# Side-chain chemistry at an antibody interface with a DUF4830 domain-containing protein

The site on this DUF4830 domain-containing protein from Pseudomonadota posed a mixed chemical problem. Aromatic and aliphatic side chains lay among charged residues and glycine-rich loops, so a binder had to cover hydrophobic surface without stranding polar groups. The binder was an antibody Fv, numbered here sequentially along each chain.

Target sequence: MKYLVATLLLMLLTSCASLPSPQQAAAADYGSYPSNYEQVVKAYYDNTLKDPSSAQYRDIALPKQFWLGNRFTGAQYGYMVCVTLNAKNSYGAYIGFQTDGLLIRDGVVIQYVPKGDWFGKQMC

Starting Fv: VH: EVQLVESGGGLVQPDGSLRLSCAVSGYPNVNFLDLNWIRQTPGKGLEWVASVYVNGQKFYNPSVKGRITISRDGSKNTFYLQMNSLRAEDTAVYYCAKIENPGWTMALDVWGQGTLVTVSS VL: DIQLTQSPSSLSASVGDRVTITCRASKSISDDGINYLNWYQQKPGRAPKLLIYAASNLHSGVPSRFSGSGSGTHFTLTISSLQPEDFATYYCQQTYDIPLTFGQGTKVEIK

Co-folded model of the target and the binder:
């Protein structure tokens, strides 16, 4: 009994993950579909852009099941929304349209992928 | 444009405590940053100390576990390293560094200038 | 713990020389086609600067004379034509397992 508790605690301290296989990704829980994804996206940028009122949204794509993460946190599953927008920087100049990825889980943005690029893999 | 600035280093006695700060500028929301503390001694090179990830998970070098706590304050755009029960071997320059976002391989793409902690003998 | 051993510990070279630095891991740090090894440059009095991530990918803004290769337990950083600004210490880092570890460094001096 006491050795089971010690073994379980030791196993909980090891958190390294492999990349999800296609089978694992297909079976994963992605959370609820974010039907309000446009509101979630706009609220995200309202709270993160230097000048939110300057934001020009060209496209907010339909949510797609996706995952992101690293070896120690493991994969986090949700819905990726690719959003193309332009906004002013801290110098008051527009930087040009860019397509970012926002990973949404249960109505909350849990990851931000600037320019839609994850280590050379184009997500958006 | 992202910048990290450490502060809070200084001279401290053995068994003392110190809190280091890592202030972030040029990035609007530190809740989406993965951050590491790395320390360096003149003769011993670079040693990883602690990490905190976006999902709230924290990891510590076993050599400092139980004495050091990493944390994040999103309202102040600042990360902290609380160090307790300090020893002479904790004398080092302490850097904060962010992980390339999002970073499966966890490369450290932006580093602060470092802050010196000296534990008197 | 995964130990990283760099070779050589120091070297002197002339401007224009090809420089190769090796990093050997005490166990494989590759999985699923990903190499969990990064390279950093550190100049005196400065923080380290990322050069190469995942063994072979050049970080943004790093000159193309820098390249990386390797897998498993053996990795190399190459400077194809050494420039005066490349005088620095170079470190490899593994992110495969906790604790994260660095190599002991390779100091590159220009003759």
């Amino acid at each position: 009994m006491k050795y089971l508790v010690a073994t379980l605690l030791l196993m909980l301290l090891t958190s390294c993950a492999s990349l999800p296989s296609p089978q694992q990704a297909a079976a994963a829980d992605y959370g609820s579909y974010p039907s309000n994804y446009e509101q979630v996206v706009k609220a995200y940028y309202d709270n993160t852009l230097k000048d939110p009122s300057s934001a020009q949204y060209r496209d907010i794509a339909l949510p797609k099941q996706f995952w992101l993460g690293n070896r120690f946190t493991g994969a986090q599953y949700g819905y990726m929304v690719c959003v193309t927008l332009n906004a002013k920087n801290s110098y008051g100049a527009y930087i040009g349209f860019q397509t970012d990825g926002l990973l949404i889980r249960d109505g909350v943005v849990i990851q931000y992928v600037p320019k839609g690029d994850w280590f050379g893999k184009q997500m958006c | 444009e992202v910048q990290l600035v450490e502060s809070g280093g200084g001279l401290v006695q053995p068994d003392g405590s110190l809190r280091l700060s890592c202030a972030v500028s040029g990035y609007p929301n530190v809740n989406f940053l993965d951050l590491n503390w790395i320390r360096q001694t003149p003769g011993k090179g670079l040693e990883w100390v602690a990490s905190v990830y976006v999902n709230g998970q924290k990891f510590y070098n076993p050599s400092v576990k139980g004495r050091i706590t990493i944390s994040r304050d999103g309202s102040k755009n600042t990360f902290y390293l609380q160090m307790n029960s300090l020893r002479a071997e904790d004398t080092a320059v302490y850097y904060c560094a962010k992980i390339e976002n999002p970073g499966w391989t966890m490369a450290l793409d932006v580093w602060g200038q470092g802050t010196l902690v000296t534990v008197s003998s | 713990d995964i130990q990283l051993t760099q070779s050589p510990s120091s070297l002197s070279a002339s401007v224009g020389d090809r420089v190769t630095i090796t990093c050997r891991a005490s166990k494989s740090i590759s999985d699923d086609g990903i190499n969990y090894l990064n390279w950093y440059q550190q100049k005196p009095g400065r923080a380290p600067k990322l050069l190469i991530y995942a063994a072979s990918n050049l970080h943004s803004g790093v000159p193309s004379r820098f390249s990386g290769s390797g897998s498993g337990t053996h990795f190399t950083l190459t400077i194809s034509s050494l420039q005066p600004e490349d005088f620095a210490t170079y470190y490899c880092q593994q992110t495969y397992d906790i604790p994260l570890t660095f190599g002991q460094g390779t100091k590159v001096e220009i003759k």

All structures and outcomes below were computational predictions, and none was tested experimentally. Each mutant was built from, and compared with, the best design so far, called the incumbent.

## The target's R71–F72 loop

The first mutant carried light-chain T95F, in CDR-L3, where threonine only grazed target R71 and F72. It was predicted to impair binding and was discarded. The mutant could not be placed on the target with confidence, so its contacts were unknown; the phenyl ring may have been too large for this position.

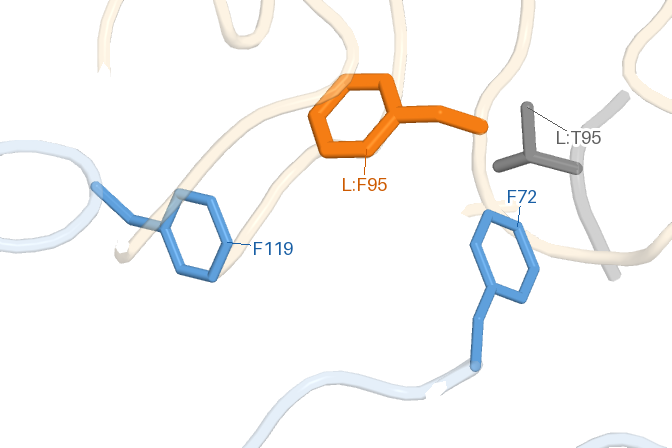
Light-chain T95F near target F72 and F119, with the old side chain in gray, the new one in orange and target residues in blue. Dashes in these pictures mark polar contacts in a single prediction; the text goes by what most predictions agree on, which may be fewer bonds.

Light-chain D31L replaced a CDR-L1 aspartate that formed a salt bridge with target R71. Predicted binding was essentially unchanged, and the incumbent stayed. Leucine just brushed target S18 and R71, while light-chain D97 took up a salt bridge to the arginine, probably compensating for the missing carboxylate.

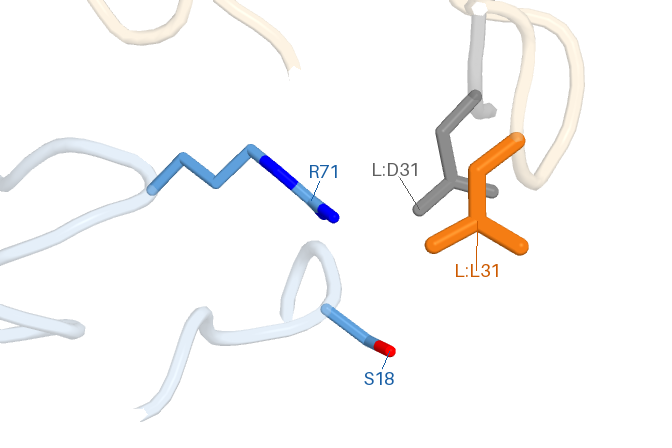
Light-chain D31L with target S18 and R71.

Heavy-chain F59Y/G103V altered a CDR-H2 phenylalanine resting on target F72 and a CDR-H3 glycine in marginal contact with target G69, N70 and F119. The pair left predicted binding about the same and was not kept. Tyrosine preserved the packing and added a hydrogen bond to the F72 backbone, while valine stayed marginal, near target G69, N70 and W118. Either both mutations mattered little or their effects cancelled.

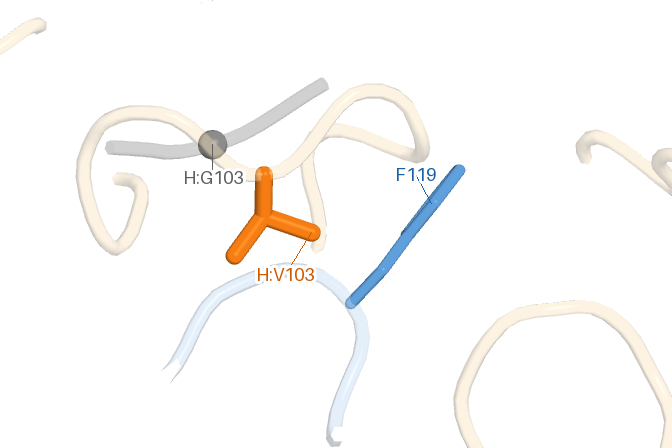
Heavy-chain G103V with target F119.

In CDR-H2, heavy-chain Y53R exchanged a tyrosine that lay against target F72 and T73. Predicted binding was greatly reduced, and the tyrosine was retained. No reliable bound arrangement emerged. Plausibly, a flexible cation was a poor substitute for a flat ring beside F72, especially with the target's own R71 nearby.

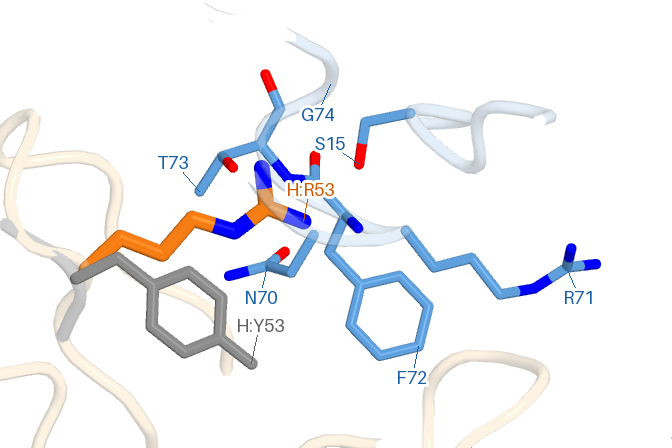
Heavy-chain Y53R, overlaid on the earlier design's pose, with target residues including N70, R71, F72 and T73.

## CDR-H3 and the light-chain tyrosines

Heavy-chain P102D changed a CDR-H3 proline that contacted target L68, V113 and W118 and made a backbone hydrogen bond to W118. This mutation was predicted to improve binding, and the mutant became the incumbent. Aspartate packed against target W118 and F119 and hydrogen-bonded to the F119 backbone. Its neighbor, heavy-chain N101, gained packing and a hydrogen bond at the backbone of target P114, and heavy-chain N29 replaced P28 against target T48. Removing the proline ring may have freed the loop to pair its polar groups with the target's main chain.

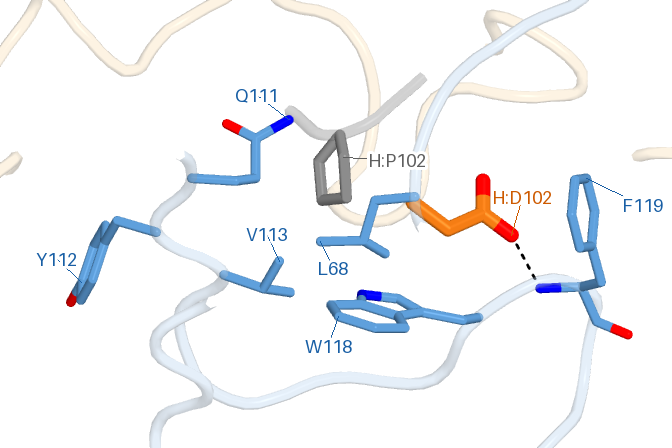
Heavy-chain P102D with target residues including L68, V113, W118 and F119.

The CDR-L1 tyrosine mutated in light-chain Y36L had packed against target R71. With leucine there, predicted binding was reduced, and the mutation was dropped. Leucine still touched R71, so the contacts alone did not explain the loss. An aromatic face can attract a guanidinium group in a way that an aliphatic side chain cannot, which may have been the difference.

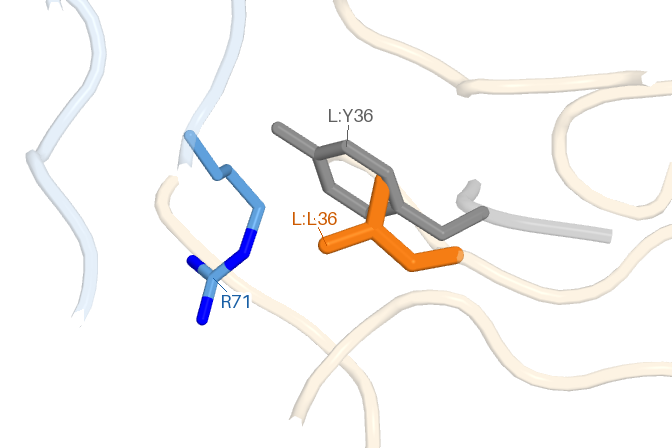
Light-chain Y36L with target R71.

Heavy-chain N101D/D102P restored the proline and acidified its neighbor. In the incumbent, N101 touched target V113 and P114 and hydrogen-bonded to the P114 and K115 backbone, while D102 engaged W118 and F119. The double mutant was predicted to impair binding and was set aside. Proline resumed its original contacts, D101 retained only glancing ones, and heavy-chain N29 left target T48. Aspartate cannot donate hydrogen bonds as an amide does, and it lay near target D117, but its effect could not be separated from that of the reversion.

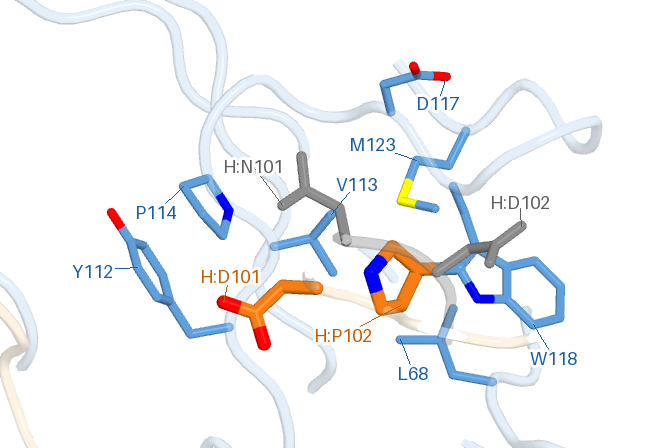
Heavy-chain N101D/D102P with target residues including V113, P114, D117 and W118.

Light-chain Y96R, in CDR-L3, replaced a tyrosine that packed on target R71 and hydrogen-bonded to it through the backbone. Predicted binding was reduced, leaving the incumbent in place. The backbone bond survived, and light-chain Y36 gained a hydrogen bond to R71, but two positive charges now sat close together. Heavy-chain N29 and N101 also lost their contacts with target T48 and P114, respectively. Repulsion and the loss of aromatic packing were the likely costs.

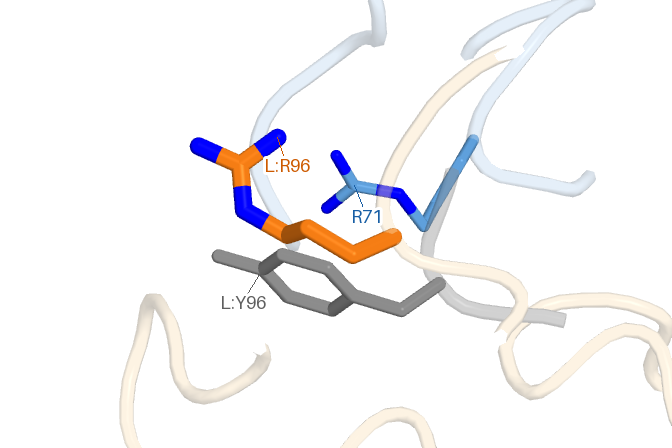
Light-chain Y96R with target R71.

## CDR-H1 and the surfaces around target F119 and F72

Heavy-chain P28F enlarged a CDR-H1 residue that was then packed against target Y112. It made no appreciable difference to predicted binding and was not adopted. Phenylalanine covered Y112 and P114, while heavy-chain Y27 moved off those residues to pack on target L49 and I95 and hydrogen-bond to Q98. One ring seemed simply to have taken over from another.

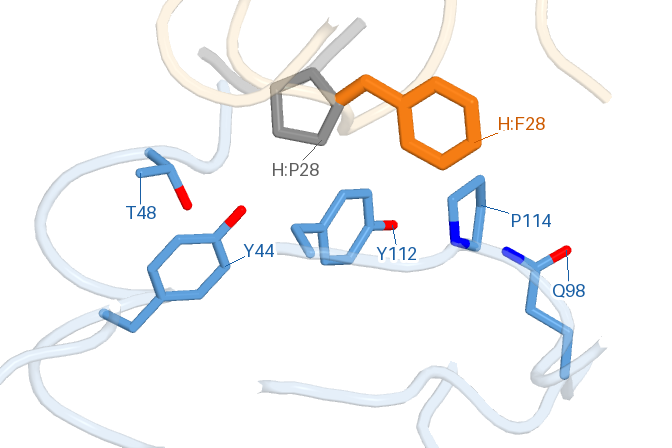
Heavy-chain P28F with target Y44, T48, Q98, Y112 and P114.

At heavy-chain T105I, in CDR-H3, the original threonine leaned on target F119. Predicted binding was improved, and this mutant became the incumbent. Isoleucine had the same partner, so no new contact accounted for the gain. It kept threonine's β-branching while exchanging a hydroxyl for hydrocarbon, which probably suited the phenyl ring better.

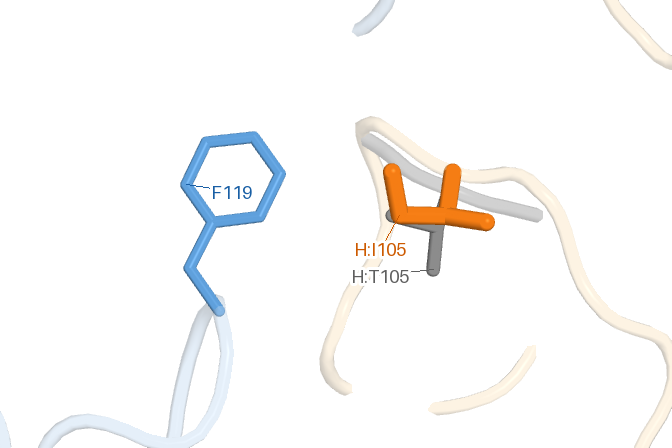
Heavy-chain T105I with target F119.

Light-chain L100W substituted a CDR-L3 leucine that sat against target F72. It was predicted to impair binding severely and was rejected. Tryptophan still contacted F72, and heavy-chain Y53 gained packing there, but the salt bridge from light-chain D31 to target R71 disappeared, as did the contact of heavy-chain V54 with target Q111. The indole may have crowded this spot and shifted the wider interface.

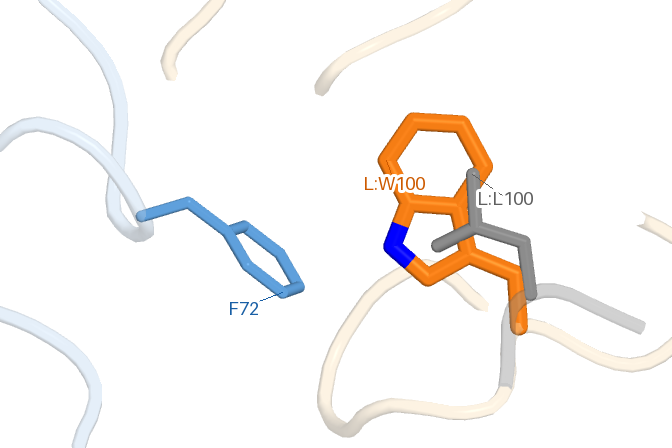
Light-chain L100W with target F72.

Heavy-chain Y27I removed the CDR-H1 ring that lay across target Y112 and P114. Predicted binding was reduced, so tyrosine stayed. Isoleucine made no persistent contact with the target, suggesting that it lacked the reach and flat face needed to cover those residues.

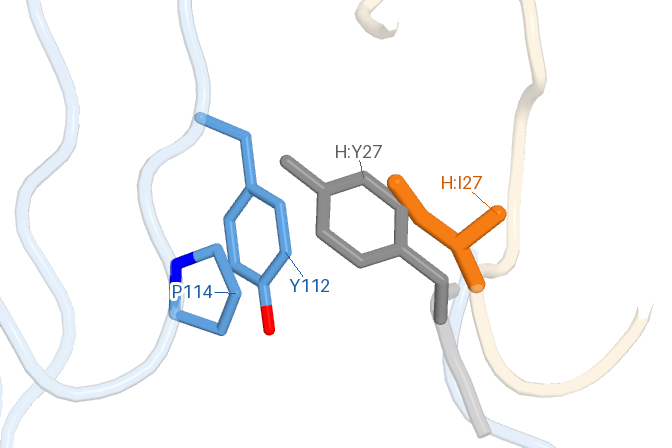
Heavy-chain Y27I with target Y112 and P114.

Heavy-chain F32H/L33M changed adjacent CDR-H1 residues. F32 packed against target Y44 and the strand from V109 to Y112, whereas L33 had no stable target contact. Together the mutations were predicted to improve binding, and both entered the incumbent. Histidine kept the packing except at Y112 and added hydrogen bonds to Y44 and the V109 backbone; methionine remained off the target. Elsewhere, heavy-chain P28, Y53 and D102 gained contacts with target Y44, F72 and V113, respectively, while heavy-chain V54 left Q111 and N101 left P114. A ring able both to pack and to hydrogen-bond offered a plausible explanation, but neither mutation was tried alone.

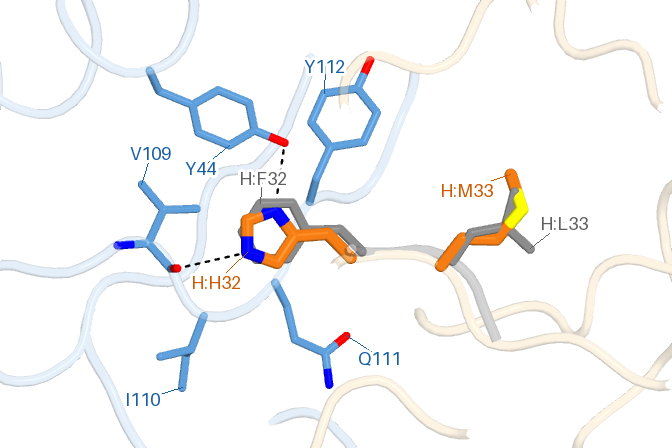
Heavy-chain F32H/L33M with target Y44, V109, I110, Q111 and Y112.

In CDR-L2, light-chain H59Q replaced a histidine resting on target F119. The mutation was predicted to impair binding and was not carried forward. Glutamine held no steady contact, and heavy-chain D102, W104 and M106 lost packing with target M123, A75 and R71, respectively. The imidazole ring had probably given F119 a surface that a flexible amide could not.

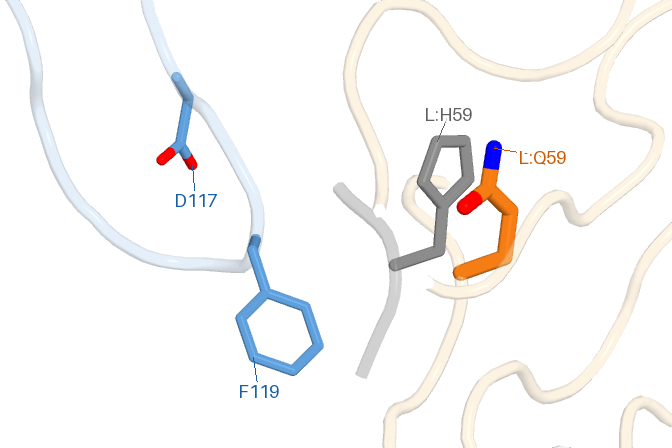
Light-chain H59Q with target D117 and F119.

Light-chain L100W was then made in the current incumbent, where leucine still packed on target F72. Predicted binding was again sharply reduced, and leucine was kept. Tryptophan touched F72 and light-chain T95 gained a backbone hydrogen bond to target R71, but heavy-chain D102 lost target V113 and M123, and heavy-chain W104 lost G74. Different contacts suffered in the two backgrounds, pointing to excess bulk as the likely common cause.

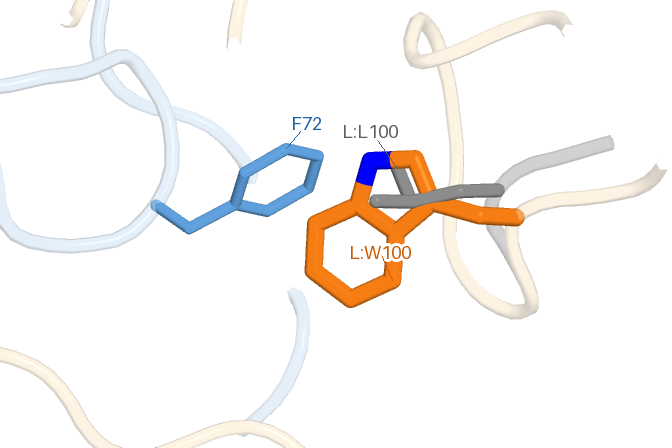
Light-chain L100W with target F72.

## The assembled interface

The best design overall carried heavy-chain F32H/L33M/P102D/T105I and the original light chain. Its predicted binding was greatly improved over the start, although confidence in the modelled interface was only moderate.

Final Fv: VH: EVQLVESGGGLVQPDGSLRLSCAVSGYPNVNHMDLNWIRQTPGKGLEWVASVYVNGQKFYNPSVKGRITISRDGSKNTFYLQMNSLRAEDTAVYYCAKIENDGWIMALDVWGQGTLVTVSS VL: DIQLTQSPSSLSASVGDRVTITCRASKSISDDGINYLNWYQQKPGRAPKLLIYAASNLHSGVPSRFSGSGSGTHFTLTISSLQPEDFATYYCQQTYDIPLTFGQGTKVEIK

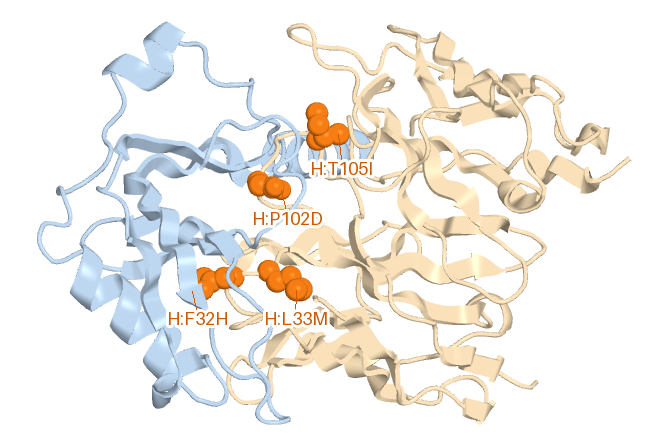
The final complex, with the target in pale blue, the binder in pale orange and side chains that differ from the start as orange spheres.

## What the target wants from a binder

Around target R71, the predictions favored aromatic rings at light-chain Y36 and Y96, with a carboxylate nearby from light-chain D31 or D97. Target F72 was enclosed by heavy-chain Y53, F59 and M106 and light-chain I98 and L100. Heavy-chain W104 spanned target A17–P20 and the region from W67 to A75, but was never mutated.

Near target F119, the predictions favored isoleucine over threonine at heavy-chain 105, histidine over glutamine at light-chain 59, and aspartate over proline at heavy-chain 102, beside an asparagine at 101 that could hydrogen-bond to the target backbone. Along target V109–P114, they favored tyrosine at heavy-chain 27 and, as a pair, heavy-chain H32 and M33.

The changes they disfavored were arginine at heavy-chain 53 or light-chain 96, bulky aromatics at light-chain 95 or 100, and loss of the rings that covered target R71, Y112 and F119.